Q: What is the target, and where is the site?

A: It is a helix-turn-helix transcriptional regulator from Oscillibacter, possibly just one domain of it. The site is mostly helical, with many hydrophobic side chains and several charged ones.

Q: The target sequence is: MFQDLKKGGNTINNIKRFREERGMSQTAFTELLPCSVRALARYESGECVVPDEMVYQMVRLYSSQFLAVEHLSNVSRLAAALIPIVDNCTLQTAAIRLVNRVLRFAEDHRDRQLMQLIEDGVISDNERPLMDEIMADITEIVRACTEVRIVTKA

The starting design, a 66-residue minibinder, is: SDEDDAFAYLSYFLDMLSSVFDDVKEYSKHHHDDDVPIVRSLRAMLRIFIRILRRVLRRLRRRSRR

In silico complex, binder last:
Amino acid sequence: MFQDLKKGGNTINNIKRFREERGMSQTAFTELLPCSVRALARYESGECVVPDEMVYQMVRLYSSQFLAVEHLSNVSRLAAALIPIVDNCTLQTAAIRLVNRVLRFAEDHRDRQLMQLIEDGVISDNERPLMDEIMADITEIVRACTEVRIVTKA
Amino acid sequence: SDEDDAFAYLSYFLDMLSSVFDDVKEYSKHHHDDDVPIVRSLRAMLRIFIRILRRVLRRLRRRSRR
């Protein structure tokens, strides 16, 4: 119930969606997992929080980093704040986003600006806004990197 | 310190970029015909950007040791 409210009306469990997209019954899905069909049913209904170890086993068995990201984002507000929100997109889309953000970083001469800021060792109050802009740009590149990593993992 | 925090974040970022480079390289082994131009551009750009970040990290490391 609490997890359903956090998803803002989207009640479809990520494990259930993942399993059904692969056309697998609950029995088939748990066949190689240390998890009973009853336990899986409780995880999918939201009666129980899926243990991190169980999600790890699913990630290893079914090669889906997206399950790990979604699980952490659902069970921890801190993890959700630290893990960038990523789209489930094609490699071409993710690569284009990453290339464009890296190209923009170079076009804005952010590497030169960053090198100049760190030369003095002290970031003054009037230098702080530029440093924040550069770090925000790097954060967006990290987001694009995460998208590429998710798409390329088998 | 601000310099130690920046070093840690940029080190994480460099590890992420290196991982992306490796993942794209592995992906290319299985999908070479459809994605070659964008994959090649991505690898070239990542190599350049990784080199730039290593230079920044080296400078930050020298300052943090003072």
């Amino acid at each position: 119930m609490f997890q359903d409210l956090k998803k803002g009306g989207n009640t479809i469990n990520n494990i259930k969606r993942f399993r059904e997209e692969r056309g697998m019954s609950q029995t088939a899905f748990t066949e190689l997992l240390p998890c009973s069909v009853r336990a899986l049913a409780r995880y999918e209904s939201g009666e129980c929080v899926v243990p991190d170890e169980m999600v790890y086993q699913m990630v290893r068995l079914y090669s889906s980093q997206f399950l790990a990201v979604e699980h952490l984002s659902n069970v921890s507000r801190l993890a959700a704040a630290l893990i960038p929100i990523v789209d489930n997109c094609t490699l071409q889309t993710a690569a284009i986003r990453l290339v464009n953000r890296v190209l923009r970083f170079a076009e804005d001469h952010r590497d030169r600006q960053l090198m100049q800021l760190i030369e003095d060792g002290v970031i003054s109050d009037n230098e702080r806004p530029l440093m924040d802009e550069i770090m925000a740009d790097i954060t967006e590149i990290v987001r694009a990197c995460t998208e590429v990593r998710i798409v390329t993992k088998a | 310190s601000d310099e130690d925090d920046a070093f840690a974040y940029l080190s994480y970022f460099l590890d992420m970029l290196s991982s992306v480079f490796d993942d794209v390289k592995e992906y290319s082994k299985h999908h070479h015909d459809d994605d070659v131009p964008i994959v090649r551009s991505l690898r070239a750009m990542l190599r350049i950007f990784i080199r730039i970040l290593r230079r920044v990290l080296r400078r930050l490391r020298r300052r943090s040791r003072r």

How are mutations judged?

A: Every structure and effect is computed rather than measured, reflecting how favorable a predicted interface looks. Each step is compared with the working design, the best one so far.

Q: Step 1 is M16N+V24E+F49Y. What happens?

A: Binder M16 and V24 sit in helix 1 and F49 in helix 2. Their partners are unknown because the starting design has no reliable placement on the target. The mutations are predicted to diminish binding and are dropped. The variant's placement is also uncertain, so contacts cannot explain why.

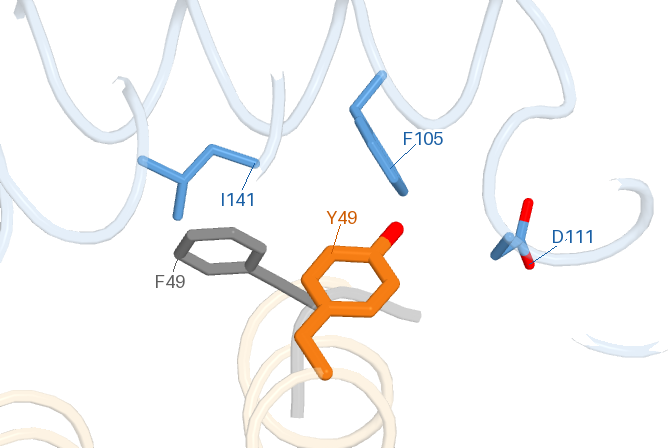
F49Y near target F105, D111 and I141, with the old binder laid onto the new pose, the old side chain gray, the new one orange and target residues blue. Each close-up shows one of several predicted models, with close polar atoms joined by dashes; the text follows the consensus of the predictions, so the two can differ.

Q: What about S19Y+V20K+V56W in step 2?

A: S19 and V20 are in binder helix 1 and V56 in helix 2, none with known partners. This set is also predicted to diminish binding and is discarded. No trustworthy arrangement emerges to suggest a reason.

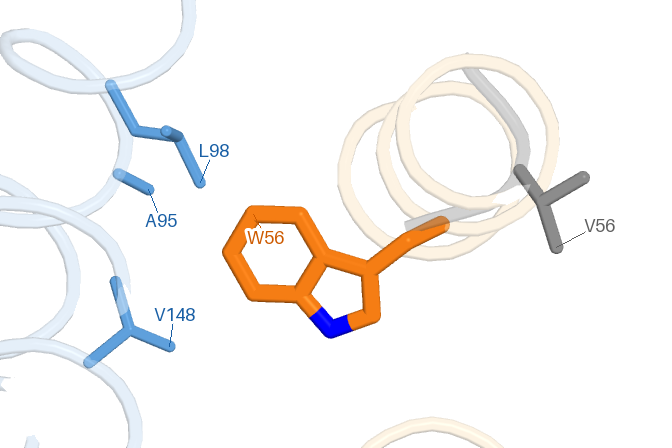
V56W near target A95, L98 and V148, with the old binder laid onto the new pose.

Q: And step 3, L17F+V20W+D23Q?

A: All three lie in binder helix 1, their contacts unresolved. Predicted binding diminishes, so the start remains the working design. How the variant sits is again too uncertain to interpret.

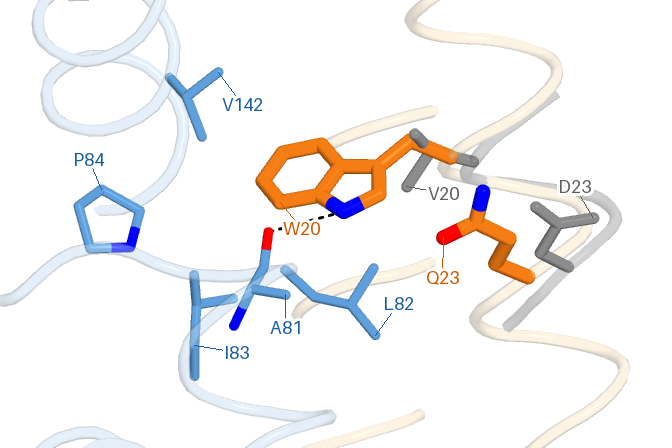
V20W+D23Q near target A81, L82, I83, P84 and V142, with the old binder laid onto the new pose.

Q: What does F13V+S19D do in step 4?

A: Both positions are in binder helix 1, with no established partners. The pair is predicted to boost binding greatly and gives the new working design. The binder now has a defined placement, with V13 against target I138 and V142, and D19 forming a salt bridge with target R149. Valine may fit where phenylalanine is too bulky, and the charge pair may help align the helix, but neither mutation is tested alone.

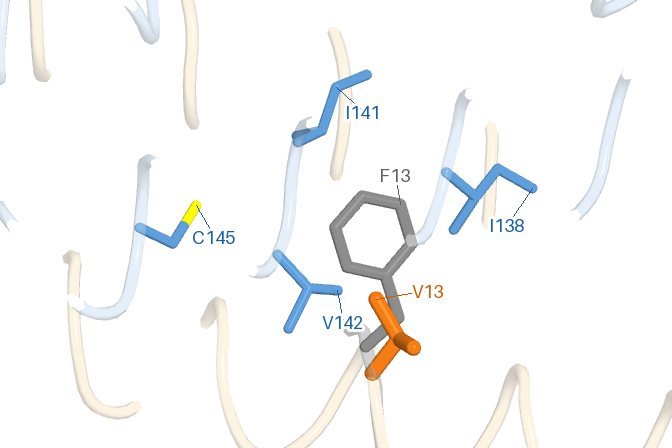
F13V beside target I138, I141, V142 and C145.

Q: Step 5 is Y9F+D23E+L42V. How does it fare?

A: In binder helix 1, Y9 touches target M135 and hydrogen-bonds to T139, while D23 pairs with target R149 and K153. In helix 2, L42 meets target A95, L98 and V148. Together the mutations are predicted to boost binding, and they are kept. F9 gives up the hydrogen bond and lies against target M135 and I138, E23 retains both salt bridges, and V42 keeps target A95 and L98. Phenylalanine may suit that oily patch, and the longer glutamate may reach its partners more easily, though their contributions cannot be separated.

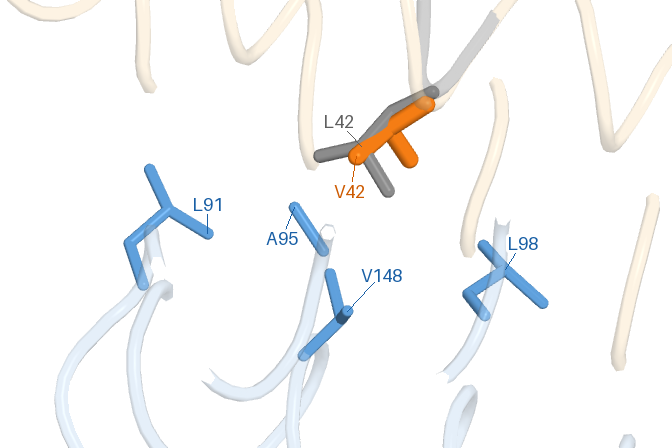
L42V beside target L91, A95, L98 and V148.

Q: What comes of step 6, D2A+L10F+E23R?

A: Along binder helix 1, D2 forms a salt bridge with target R128, L10 touches target I138, and E23 pairs with target R149 and K153. The combination is predicted to diminish binding and is set aside. F10 adds contact with target L114 and M131, but A2 and R23 lose the salt bridges, and R23 brings positive charge close to target R149. Lost attraction and added repulsion probably outweigh any extra packing.

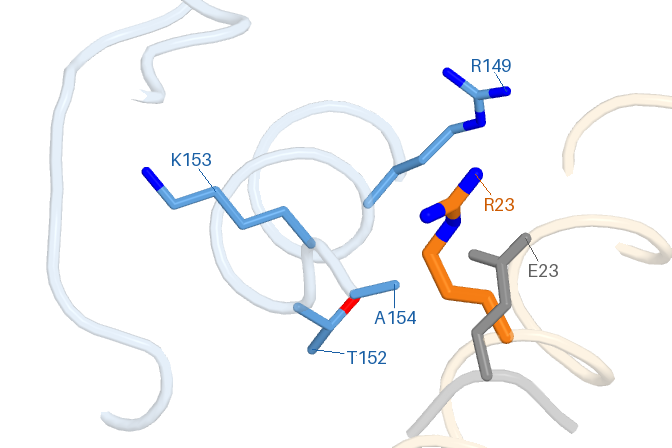
E23R beside target R149, T152, K153 and A154.

Q: And E3L+D34E+I38S in step 7?

A: Binder E3, early in helix 1, touches target G121. In helix 2, D34 has no lasting partner and I38 meets target L91 and Q92. This set is predicted to boost binding and joins the working design. L3 nestles against target I118, G121 and I123, E34 stays free, and S38 keeps only target L91. Leucine plausibly suits those isoleucines better than a charged side chain does, although the other mutations may contribute.

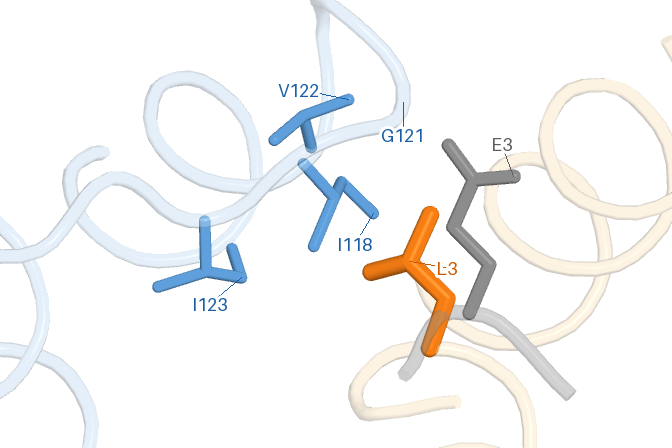
E3L beside target I118, G121, V122 and I123.

Q: Step 8 is Y12F+V13S+V56I. What changes?

A: Binder Y12 rests on target L82, V13 on target I138 and V142, and V56 on target L114 and M115. Predicted binding is about the same, so the working design stands. F12 and I56 keep those partners, while S13 only grazes its own. Gains elsewhere, including a salt bridge from binder R55 to target D111, may offset the looser fit.

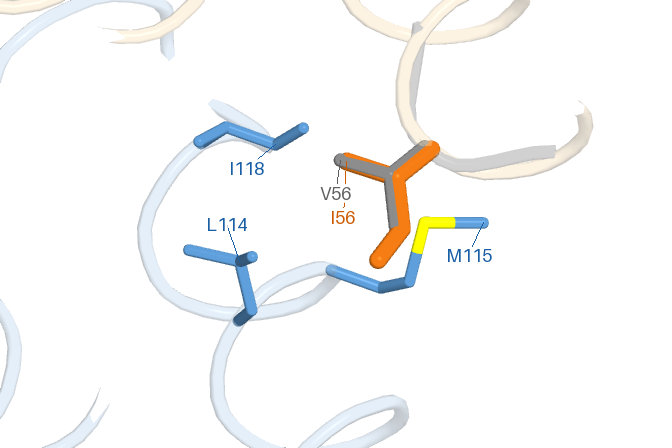
V56I beside target L114, M115 and I118.

Q: How about step 9, Y12F+M45A+V56I?

A: Y12 and V56 start as before, and M45 in binder helix 2 spans target L98, V99, V102 and L103. There is little change in predicted binding, and nothing is carried forward. A45 keeps only target V99 and V102, F12 loses steady contact, and I56 holds the same partners. Binder I48 and F49 both gain contact with target V102, perhaps compensating for the missing methionine.

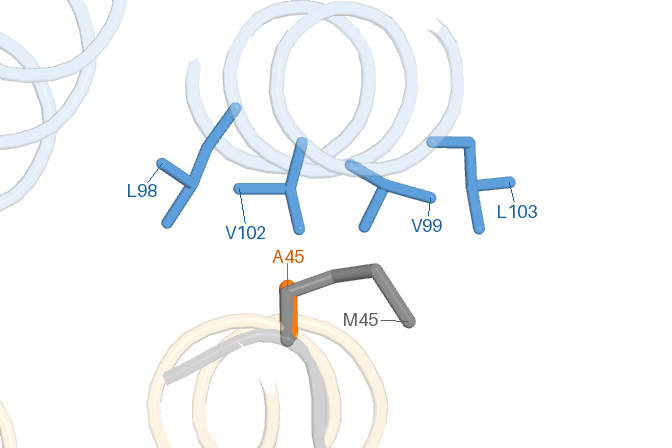
M45A beside target L98, V99, V102 and L103.

Q: What does step 10, E23D+V56Q, do?

A: Binder E23 bridges to target R149 and K153, and V56 lies against target L114 and M115. The pair is predicted to diminish binding sharply and is dropped. The binder can no longer be placed reliably, so its new contacts are unknown. A shorter acid may reach less well, and polar glutamine may be a poor match for a hydrophobic patch.

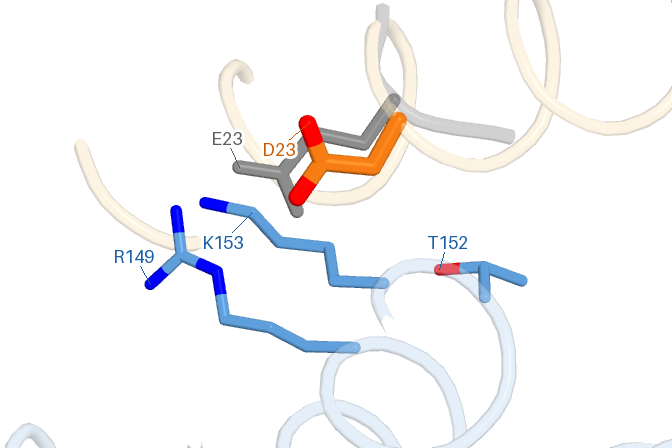
E23D near target R149, T152 and K153, with the variant laid onto the earlier design's pose.

Q: And step 11, E23D+S38E?

A: E23 starts with the same salt bridges, and binder S38 touches target L91. Predicted binding diminishes, leaving the working design as it is. D23 still pairs with target R149 and touches K153, but loses the latter salt bridge. E38 meets target L91, Q92 and A95, while binder D35 loses target L91. Either the shorter reach or the new charge by a largely nonpolar patch could be responsible. The steeper fall in step 10 hints that V56Q carries its own cost.

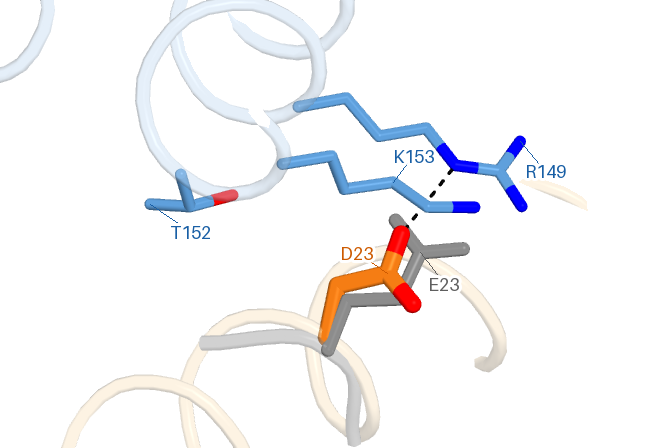
E23D beside target R149, T152 and K153.

Q: Step 12 is L10P+V13A+V56I. What happens?

A: Binder L10 contacts target M135 and I138, V13 meets target I138 and V142, and V56 meets target L114 and M115. These mutations are predicted to diminish binding and are not kept. P10 retains only target M135, I56 only target L114, and A13 merely brushes its partners. Proline is the likeliest cause, since it disrupts helical hydrogen bonding and step 8 tolerates a small residue at 13 alongside V56I.

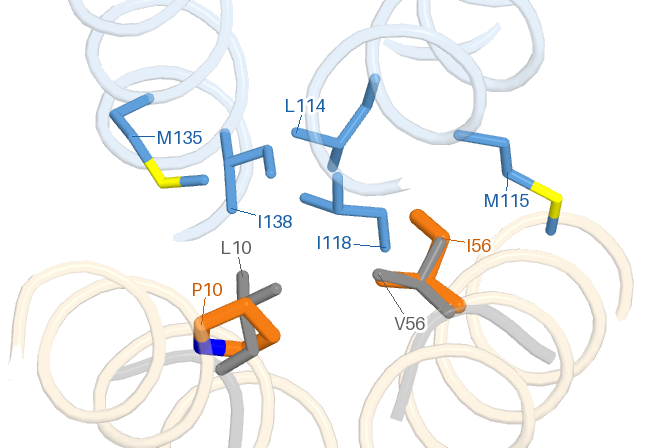
V56I+L10P beside target L114, M115, I118, M135 and I138.

Q: What about Y12W+V20L in step 13?

A: Binder Y12 touches target L82, and V20 touches target V148 and R149. Binding is predicted to stay roughly level, so neither mutation is adopted. W12 shifts to target V142 and L20 adds target C145. Binder R59 gains a salt bridge to target E119, but D19 loses its bridge to target R149, and L46 loses target L98. The gains and losses may cancel.

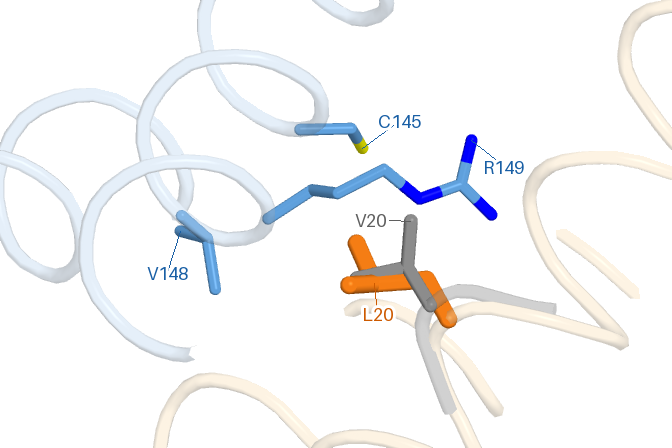
V20L beside target C145, V148 and R149.

Q: How does D35W+M45L fare in step 14?

A: In binder helix 2, D35 touches target L91, and M45 covers target L98, V99, V102 and L103. Predicted binding diminishes greatly, and the pair is discarded. W35 adds target A95 and L45 loses target L98. Binder L3, S38 and V42 also lose target I118, L91 and L98, respectively. Since step 9 tolerates alanine at 45, the bulky tryptophan may be displacing the helix, though branched leucine could also fit poorly.

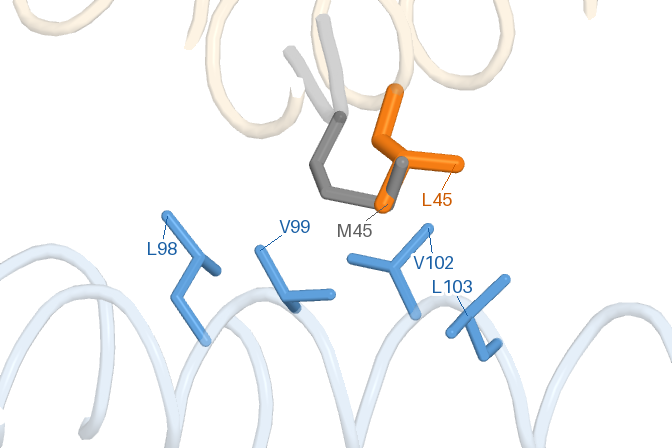
M45L beside target L98, V99, V102 and L103.

Q: And step 15, D2Q+S41D+L60K?

A: Binder D2 pairs with target R128. In helix 2, S41 skims target V99 and L60 rests on target I118. The prediction is essentially unchanged binding, so the working design stays. Q2 trades the salt bridge for packing against target I123 and R128, D41 settles against target V99, and K60 has no stable partner. Binder F7 picks up target I118, possibly standing in for the leucine.

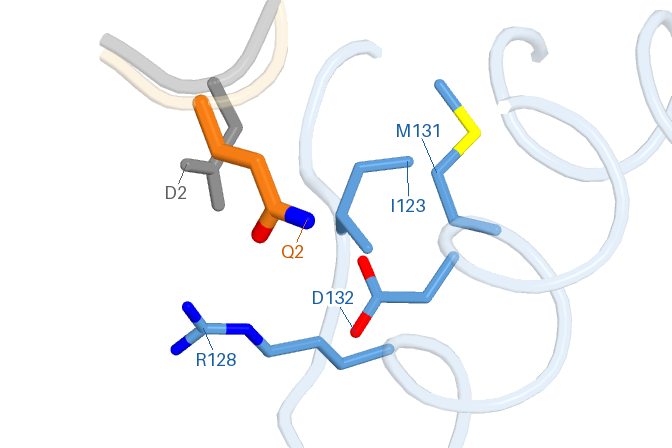
D2Q beside target I123, R128, M131 and D132.

Q: Step 16 is E23R+L46A+F49E. What does it do?

A: Binder E23 pairs with target R149 and K153. In helix 2, L46 touches target L98, and F49 sits among target F105, I138 and I141. The set is predicted to diminish binding severely and is dropped. R23 faces the like charge of target R149, A46 loses steady contact, and E49 only grazes target V102, F105 and I141. Repulsion and lost hydrophobic packing probably combine, in unknown proportions.

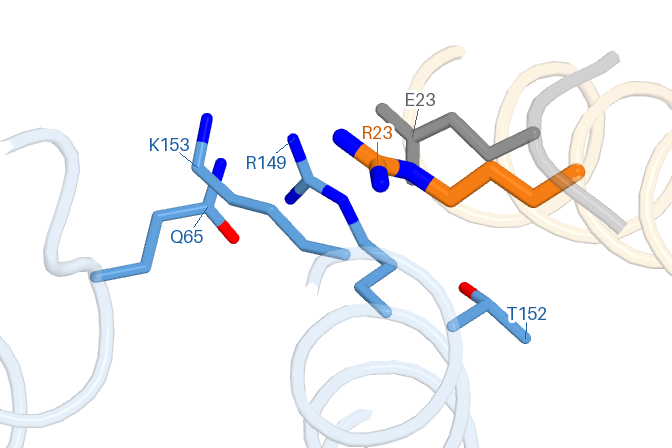
E23R beside target Q65, R149, T152 and K153.

Q: Which design is best overall?

A: The working design from step 7, carrying E3L+Y9F+F13V+S19D+D23E+D34E+I38S+L42V. Together these are predicted to boost binding greatly over the start, with a confidently modelled interface.

Its sequence is: SDLDDAFAFLSYVLDMLSDVFDEVKEYSKHHHDEDVPSVRSVRAMLRIFIRILRRVLRRLRRRSRR

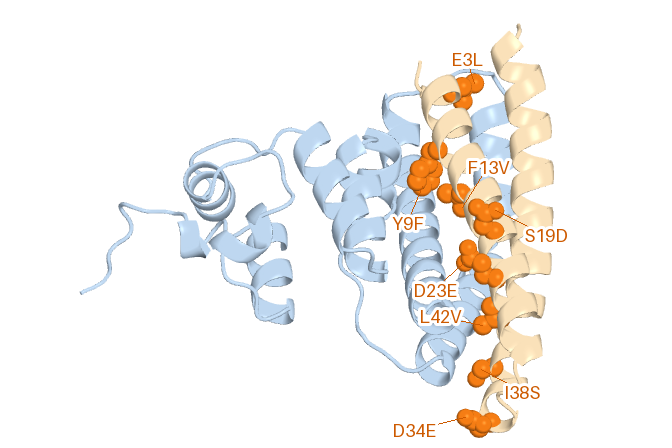
The whole final complex, with the target pale blue, the binder pale orange and side chains that differ from the start as orange spheres.

Q: What does this target want from a binder?

A: The predictions favor two helices presenting a hydrophobic face, though mutations come in groups, so individual preferences are inferences. On binder helix 1, that means leucine at 3 for target I118 and I123, nonpolar residues at 9 and 10 for target M135 and I138, and a compact residue at 13. Binder M16, L17 and V20 continue that face, while an acid at 19 and preferably glutamate at 23 meet the positive patch of target R149 and K153.

On helix 2, they favor nonpolar residues at 42 and 46 near target L98, phenylalanine at 49 among target F105, I138 and I141, and valine or isoleucine at 56 against target L114 and M115. Binder positions 2, 12, 41 and 60 appear more forgiving.

The predictions disfavor designs with arginine at 23, proline at 10, glutamate at 38 or 49, glutamine at 56, or tryptophan at 35 combined with leucine at 45.